Interviewer: How does a small protein grip a surface that puts positive charges right beside greasy patches? That is the problem posed by this site on an archaeal PUA domain-containing protein.

The target sequence: MQEPTPKELIRLRAVADYLFDRGVGSRLFPEGVRIIKTRGRIRQVWLGDKILCTIRASDGFIVLNRRGAELLHAALRPPRLRVMVSEEAAPFVATGKTVFAKHVISADPEIRPAEEVLVVDPGDRLLASGRALLSGEEMMAFKTGVAVVVRRGTGGA

The starting binder, a 94-residue minibinder: RRSRFERARAIAAYLLSMGTPESEAAAADFLFSFYLGNIEDEEERRRVEARIEALGIEAEDVGLSAEEFDRIEDSEAFMEAMREKLEEVERERQ

Modelled complex:
Amino acid sequence: MQEPTPKELIRLRAVADYLFDRGVGSRLFPEGVRIIKTRGRIRQVWLGDKILCTIRASDGFIVLNRRGAELLHAALRPPRLRVMVSEEAAPFVATGKTVFAKHVISADPEIRPAEEVLVVDPGDRLLASGRALLSGEEMMAFKTGVAVVVRRGTGGA
Amino acid sequence: RRSRFERARAIAAYLLSMGTPESEAAAADFLFSFYLGNIEDEEERRRVEARIEALGIEAEDVGLSAEEFDRIEDSEAFMEAMREKLEEVERERQ
Repeated sequence: MQEPTPKELIRLRAVADYLFDRGVGSRLFPEGVRIIKTRGRIRQVWLGDKILCTIRASDGFIVLNRRGAELLHAALRPPRLRVMVSEEAAPFVATGKTVFAKHVISADPEIRPAEEVLVVDPGDRLLASGRALLSGEEMMAFKTGVAVVVRRGTGGA
Repeated sequence: RRSRFERARAIAAYLLSMGTPESEAAAADFLFSFYLGNIEDEEERRRVEARIEALGIEAEDVGLSAEEFDRIEDSEAFMEAMREKLEEVERERQ
């Protein structure tokens, strides 16, 4: 595990700014982050003893771990990248269960399929992060189907 | 829905728009990593990585100019342009 060079930190922050929102990169990747590389390419980003995210080799896409999702959630104002589920669904989502469209009570309409999203309860408490399979508009309109494949729930581990 | 290359292009363009030596180095670093990650044949990728290490080639050595980058139409053209730049640097160092 090593410190990123200045160009590497700028790169990580720029990817986050592009994927999520301008200004998010410095919030998600503050000074003091550390990296793990495989074959010279950045594959993991850490802050202290907690992994923030992994970096997909094929496209540099950021895949959030729990701590990274917490930092992103704090950095983004609602409704940006939020998928809000019912109170009844919230405990199951927090354990890492799939989010179905029928459980979505609102979603950021700008979400596009394949984006990393934050799943929240009605009080905007972070429950999980994962990959959207539907747009934000589709999530609110559809009664069936998978809305979010959860990668990391906040409850239980 | 942007392809992997279209997202990579947008990220590199964002980095280049910052206009500092550090952000330009970051763009080169990103594009070089993307190039290596998209060499589909694993044996070929390992041979390329070995030559890069043996010759001390850095991402900045194979950077595309803004004009070169703007002319890249798709992933295949990008891979060709990067391969040509890398081969040029390899010739200079042998």

Designer: It has to accommodate both. The target offers a helical face with Lys7, Ile10, Arg11, Ala14, Val15 and Tyr18, a loop with Ser58 and Asp59, and strands carrying Arg41, Arg43 and Phe61. The binder meets them mainly with its first two helices. All the structures and binding outcomes here are predictions from modeled complexes, with nothing measured.

Interviewer: Each variant is compared with the parent sequence, meaning the best design so far. Quick check on the binder swap R7K: predicted gain, loss, or wash?

Designer: A large gain. Arg7, in the binder's first helix, forms a salt bridge with target Asp59 but also sits near the like charge of target Arg56. Lysine gives up both and lies against target Tyr18 and Phe61. Escaping the repulsion while resting its carbon chain on those rings probably outweighs the lost bridge. R7K enters the parent sequence.

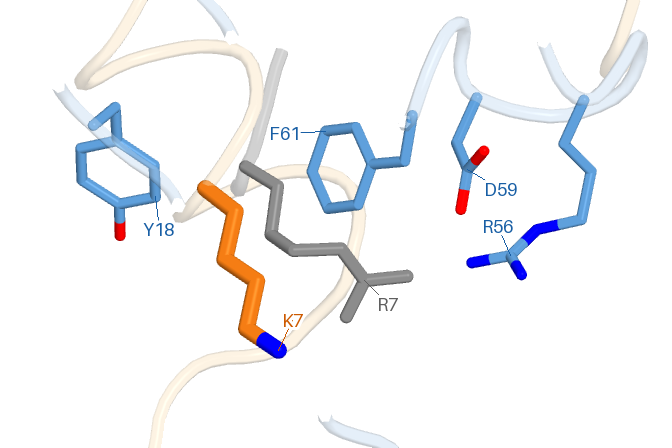
R7K beside target Tyr18, Arg56, Asp59 and Phe61, with the old side chain gray, the new one orange and target residues blue. Dashes in these pictures mark polar contacts in a single prediction; the discussion ignores those that don't recur across predictions.

Interviewer: Is predicted binding lower or higher after K7Y?

Designer: Lower. The binder's tyrosine keeps target Tyr18 and reaches Leu19 and Asp59, but loses Phe61. Binder Arg4 also trades its hydrogen bond to target Ser58 for simple contact, though binder Ser33 gains one to target Arg11. A slim, flexible chain seems to fit here better than a rigid ring, so Lys7 stays.

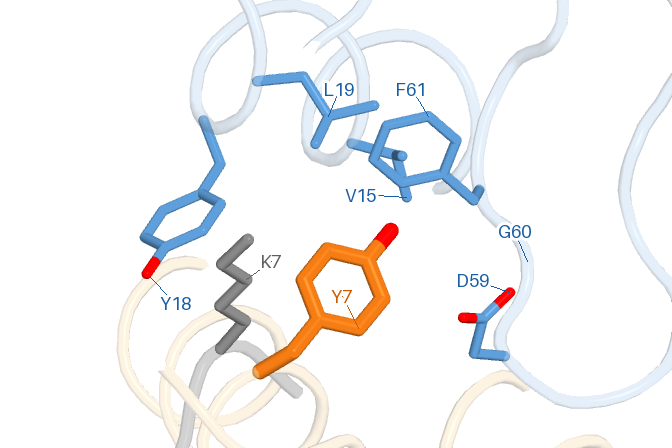
K7Y among target Tyr18, Leu19, Asp59 and Phe61.

Interviewer: True or false: S23G strengthens predicted binding.

Designer: False; it gets much weaker. Ser23, in the binder's second helix, only grazes target Ile10, and glycine makes no lasting contact. The losses appear elsewhere: binder Lys7 leaves target Tyr18, and binder Tyr14 loses its hydrogen bond and packing with target Asp17. Glycine may loosen the helix here and shift the neighboring one.

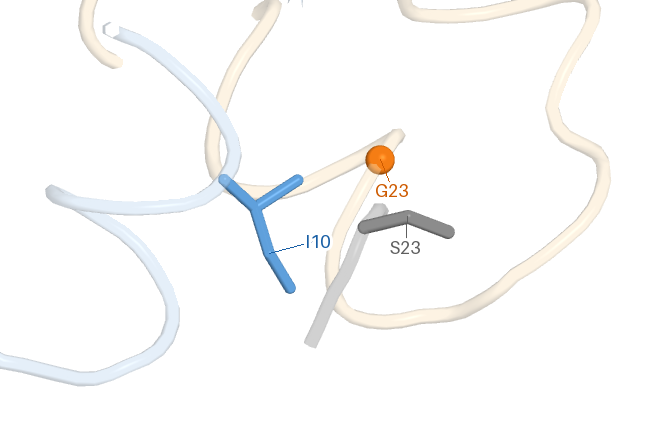
S23G near target Ile10.

Interviewer: Give me a call on A26G: keep, cut, or indifferent?

Designer: Keep; predicted binding improves. Ala26, in that same binder helix, sits against target Lys7, Ile10 and Arg11, whereas glycine just brushes Lys7 and Arg11. The contacts alone don't explain a gain. Perhaps the methyl group crowds a tight spot. The parent sequence now carries R7K+A26G.

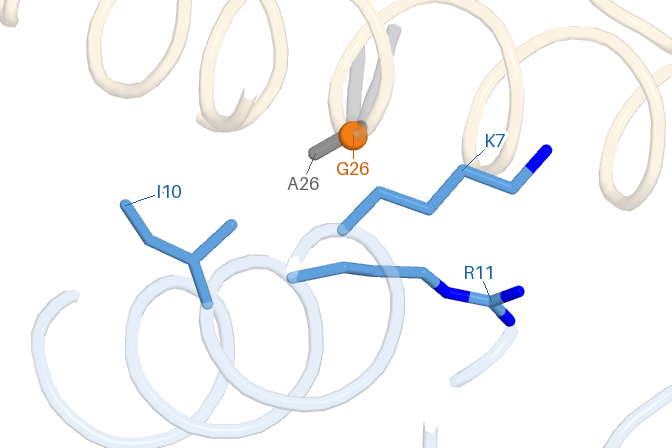
A26G facing target Lys7, Ile10 and Arg11.

Interviewer: For F34Q, do the models show a gain, a loss, or a wash?

Designer: A large loss. Phe34, in the binder's second helix, rests on target Asp59. Glutamine keeps that contact and adds a hydrogen bond to the Asp59 backbone, yet fares much worse. My inference is that the broad ring offers a fit that a flexible polar chain cannot replace.

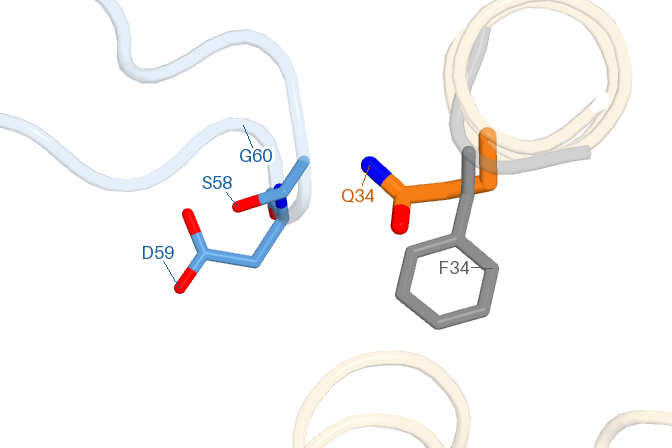
F34Q beside target Ser58, Asp59 and Gly60.

Interviewer: Does E58R leave predicted binding lower or higher?

Designer: Neither; essentially the same. Position 58 lies in a binder loop, and neither glutamate nor arginine has a steady contact with the target. That probably explains why even a charge reversal matters so little. The parent sequence keeps Glu58.

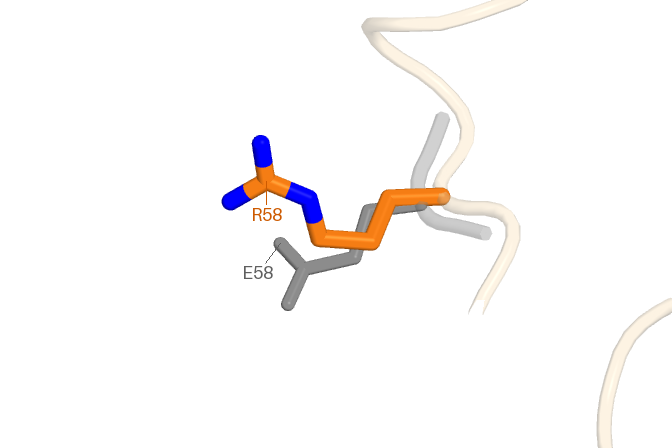
E58R, with no target residue close enough to be drawn.

Interviewer: True or false: F34V+G37D improves modeled binding.

Designer: False; it gets weaker. Both swaps are in the binder's second helix. Gly37 hardly meets the target, while Asp37 lies against target Arg41 and Ala57 and forms salt bridges with Arg41 and Arg43. Valine at 34, however, only skims target Ser58 and Asp59. Losing the ring may cost more than the bridges return, but this pair cannot separate the two effects.

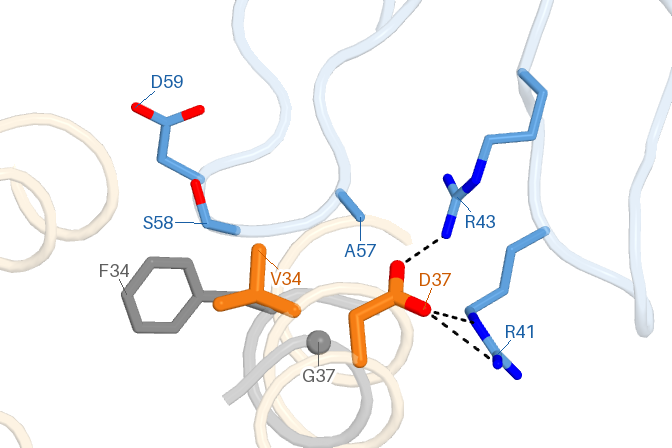
F34V+G37D near target Arg41, Arg43, Ala57, Ser58 and Asp59.

Interviewer: What's the call on M18Q: keep, cut, or indifferent?

Designer: Cut; predicted binding worsens sharply. Met18, in the binder's first helix, lies against target Ile10. With glutamine, the binder has no reliable modeled position on the target, so I can't describe new contacts. Putting a polar amide against a greasy isoleucine is a plausible cause.

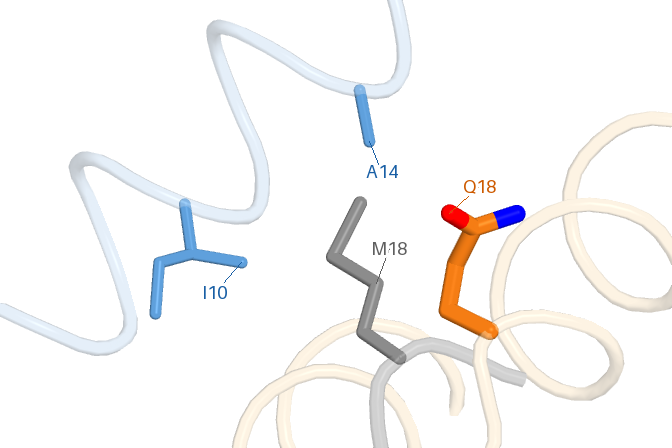
M18Q near target Ile10 and Ala14.

Interviewer: Quick check on F30R: predicted gain, loss, or wash?

Designer: A large loss. Phe30, in the binder's second helix, covers target Arg11 and Val15. The arginine variant yields no trustworthy arrangement of the complex. It would replace a hydrophobic ring with a positive charge next to target Arg11, which likely both spoils the packing and adds repulsion.

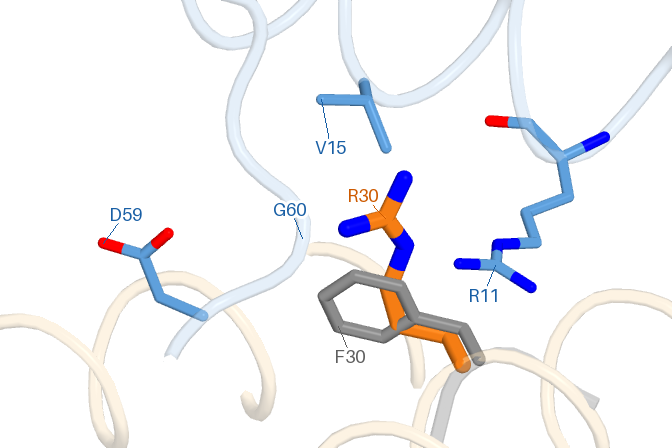
F30R laid onto the parent's pose, near target Arg11, Val15, Asp59 and Gly60.

Interviewer: Is binding expected to be lower or higher after F34L?

Designer: Much lower. The binder's leucine still touches target Asp59, and binder Arg4 even gains a salt bridge to that residue, so the contacts don't account for the drop. With glutamine and leucine each falling short, and valine doing so in a pair, I infer that position 34 needs the ring's size or flat shape, beyond mere greasiness.

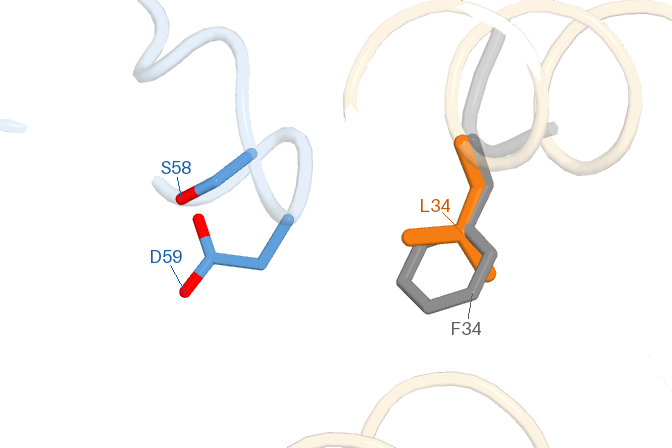
F34L beside target Ser58 and Asp59.

Interviewer: True or false: D29L strengthens binding in the models.

Designer: False; it gets far weaker. Asp29, in the binder's second helix, lies against target Lys7 and forms a salt bridge with target Arg11. With leucine, the placement of the binder becomes uncertain. Leucine cannot pair with either positive charge, and that probably removes an anchor.

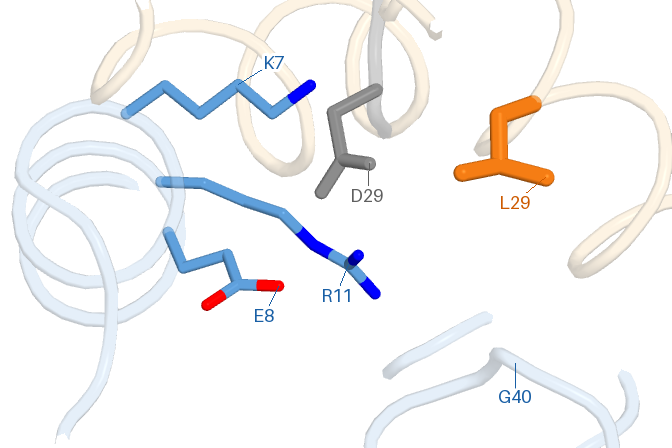
D29L laid onto the parent's pose, near target Lys7, Glu8 and Arg11.

Interviewer: Give me a call on M18V+G26D: keep, cut, or indifferent?

Designer: Cut; predicted binding is much worse. In the parent sequence, binder Met18 reaches target Ile10 and binder Gly26 sits lightly by target Lys7 and Arg11. The variant has no dependable docking. Valine may be too short, and aspartate, despite its suitable charge, may crowd a spot where glycine outperforms even alanine. Either could be responsible.

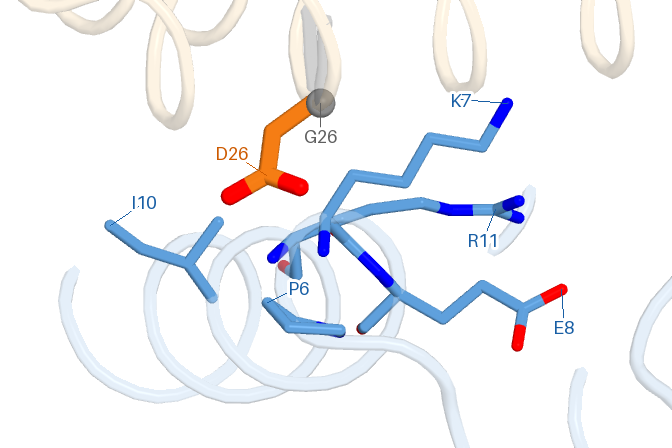
The G26D swap of this pair laid onto the parent's pose, near target Lys7, Ile10 and Arg11.

Interviewer: And R4K+F30G: predicted gain, loss, or wash?

Designer: A large loss. In the binder's first helix, Lys4 keeps Arg4's contact with target Asp59 but lacks its hydrogen bond to Ser58. Glycine at 30 gives up target Val15 and scarcely reaches Arg11. Binder Lys7 and Ile11 also lose target Phe61, and binder Phe34 loses Asp59. A gap left by the ring could unsettle that whole patch, though the two swaps aren't tested apart.

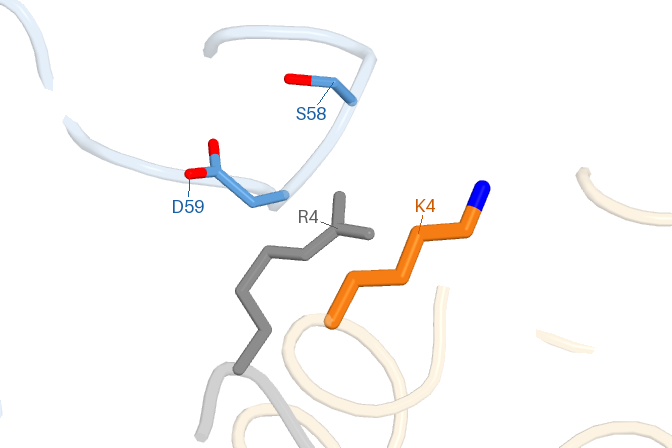
The R4K swap of this pair beside target Ser58 and Asp59.

Interviewer: Is modeled binding lower or higher with R1D+E60Y?

Designer: Much lower. At the binder's tip, Arg1 grazes target Arg112, and Asp1 grazes Pro113 instead. In a binder loop, Glu60 forms a salt bridge with target Lys7, while tyrosine finds no stable partner. The lost bridge is the more obvious suspect, but the swap at the tip could contribute.

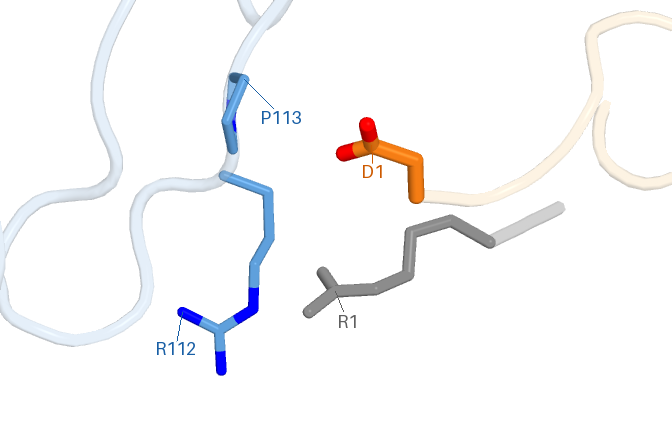
The R1D swap of this pair near target Arg112 and Pro113.

Interviewer: True or false: M18S+D29E strengthens predicted binding.

Designer: False; it gets much weaker, and the complex can't be placed with confidence. Serine is small and polar where binder Met18 meets target Ile10. Glutamate keeps the charge that binder Asp29 presents to target Lys7 and Arg11, but holds it farther out. Either might disturb the fit, so this doesn't establish that glutamate alone is harmful.

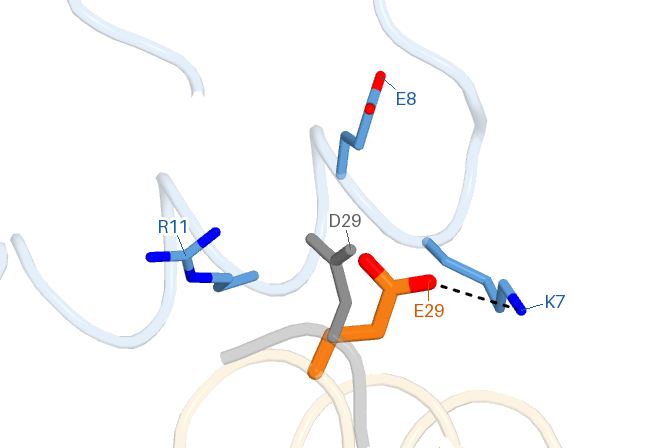
The D29E swap of this pair near target Lys7, Glu8 and Arg11.

Interviewer: Keep, cut, or indifferent on L15F?

Designer: Cut; expected binding falls steeply. Leu15, in the binder's first helix, nestles among target Ile10, Arg11 and Ala14. With phenylalanine, no convincing bound arrangement emerges. Both side chains are hydrophobic, so the likely trouble is a ring too bulky for the space.

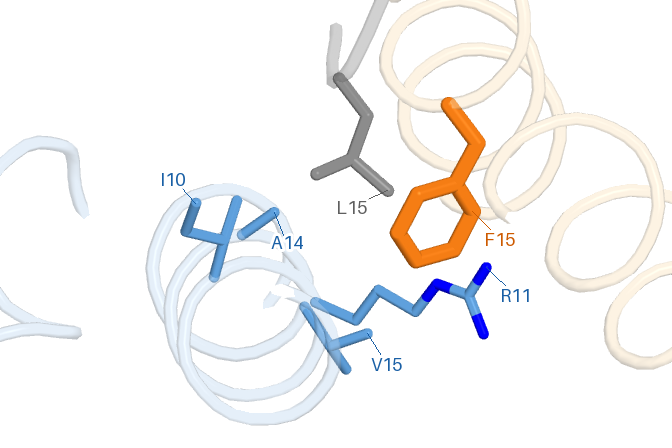
L15F among target Ile10, Arg11, Ala14 and Val15.

Interviewer: Quick check on A10G+S33D: predicted gain, loss, or wash?

Designer: A gain. In the binder's first helix, Ala10 rests on target Tyr18, which glycine only brushes. In the second, Ser33 touches target Arg41, whereas Asp33 forms salt bridges with target Arg11, Arg41 and Arg43, plus a backbone hydrogen bond to Arg41. Binder Arg4 also gains a bridge to target Asp59, and binder Phe30 reaches target Gly60 and Phe61. An acid amid three arginines is an appealing explanation, but neither swap is isolated. Both are carried forward.

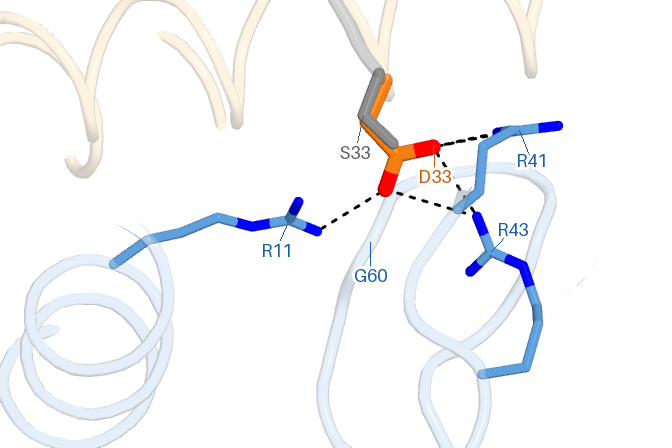
The S33D swap of this pair among target Arg11, Arg41, Arg43 and Gly60.

Interviewer: Which design is best overall?

Designer: The one carrying R7K+A10G+A26G+S33D. It is predicted to bind far better than the starting binder, with a confidently modeled interface.

Its sequence: RRSRFEKARGIAAYLLSMGTPESEAGAADFLFDFYLGNIEDEEERRRVEARIEALGIEAEDVGLSAEEFDRIEDSEAFMEAMREKLEEVERERQ

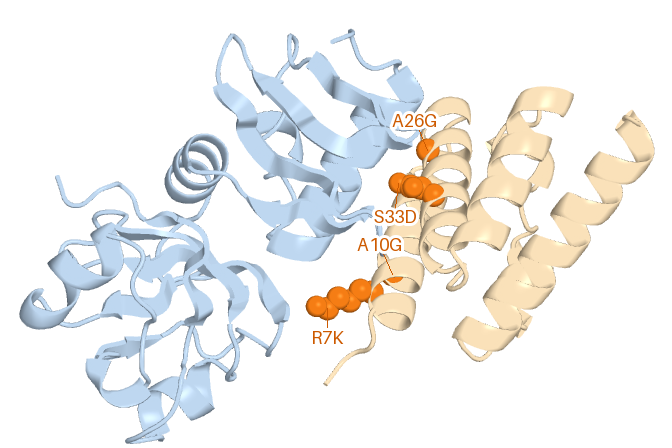
The whole final complex, with the target pale blue, the binder pale orange and the side chains that differ from the start as orange spheres.

Interviewer: So what does this target want from a binder?

Designer: The predictions favor acids facing its positive charges: binder Asp29 at target Arg11, binder Asp33 among the three arginines, and binder Glu60 at target Lys7, although the evidence for the last two comes from paired swaps.

They also favor hydrophobic side chains of particular shapes. Binder Leu15 and Met18 meet the target helix around Ile10, binder Phe30 covers target Arg11 and Val15, and binder Phe34 rests on target Asp59. At binder position 7, lysine suits target Tyr18 and Phe61 better than arginine or tyrosine. Binder Ile11 shares that patch, while binder Arg4 and Tyr14 supply hydrogen bonds to target Ser58 and Asp17.

In the binder, the models argue against extra bulk at 15, polar residues at 18, a positive charge at 30, a greasy replacement at 29 and giving up the ring at 34. Glycine is favored at 26 but costly at 23, so each helical position needs its own judgment. A new hydrogen bond or salt bridge is no guarantee of better predicted binding when it comes at the expense of a side chain that fits.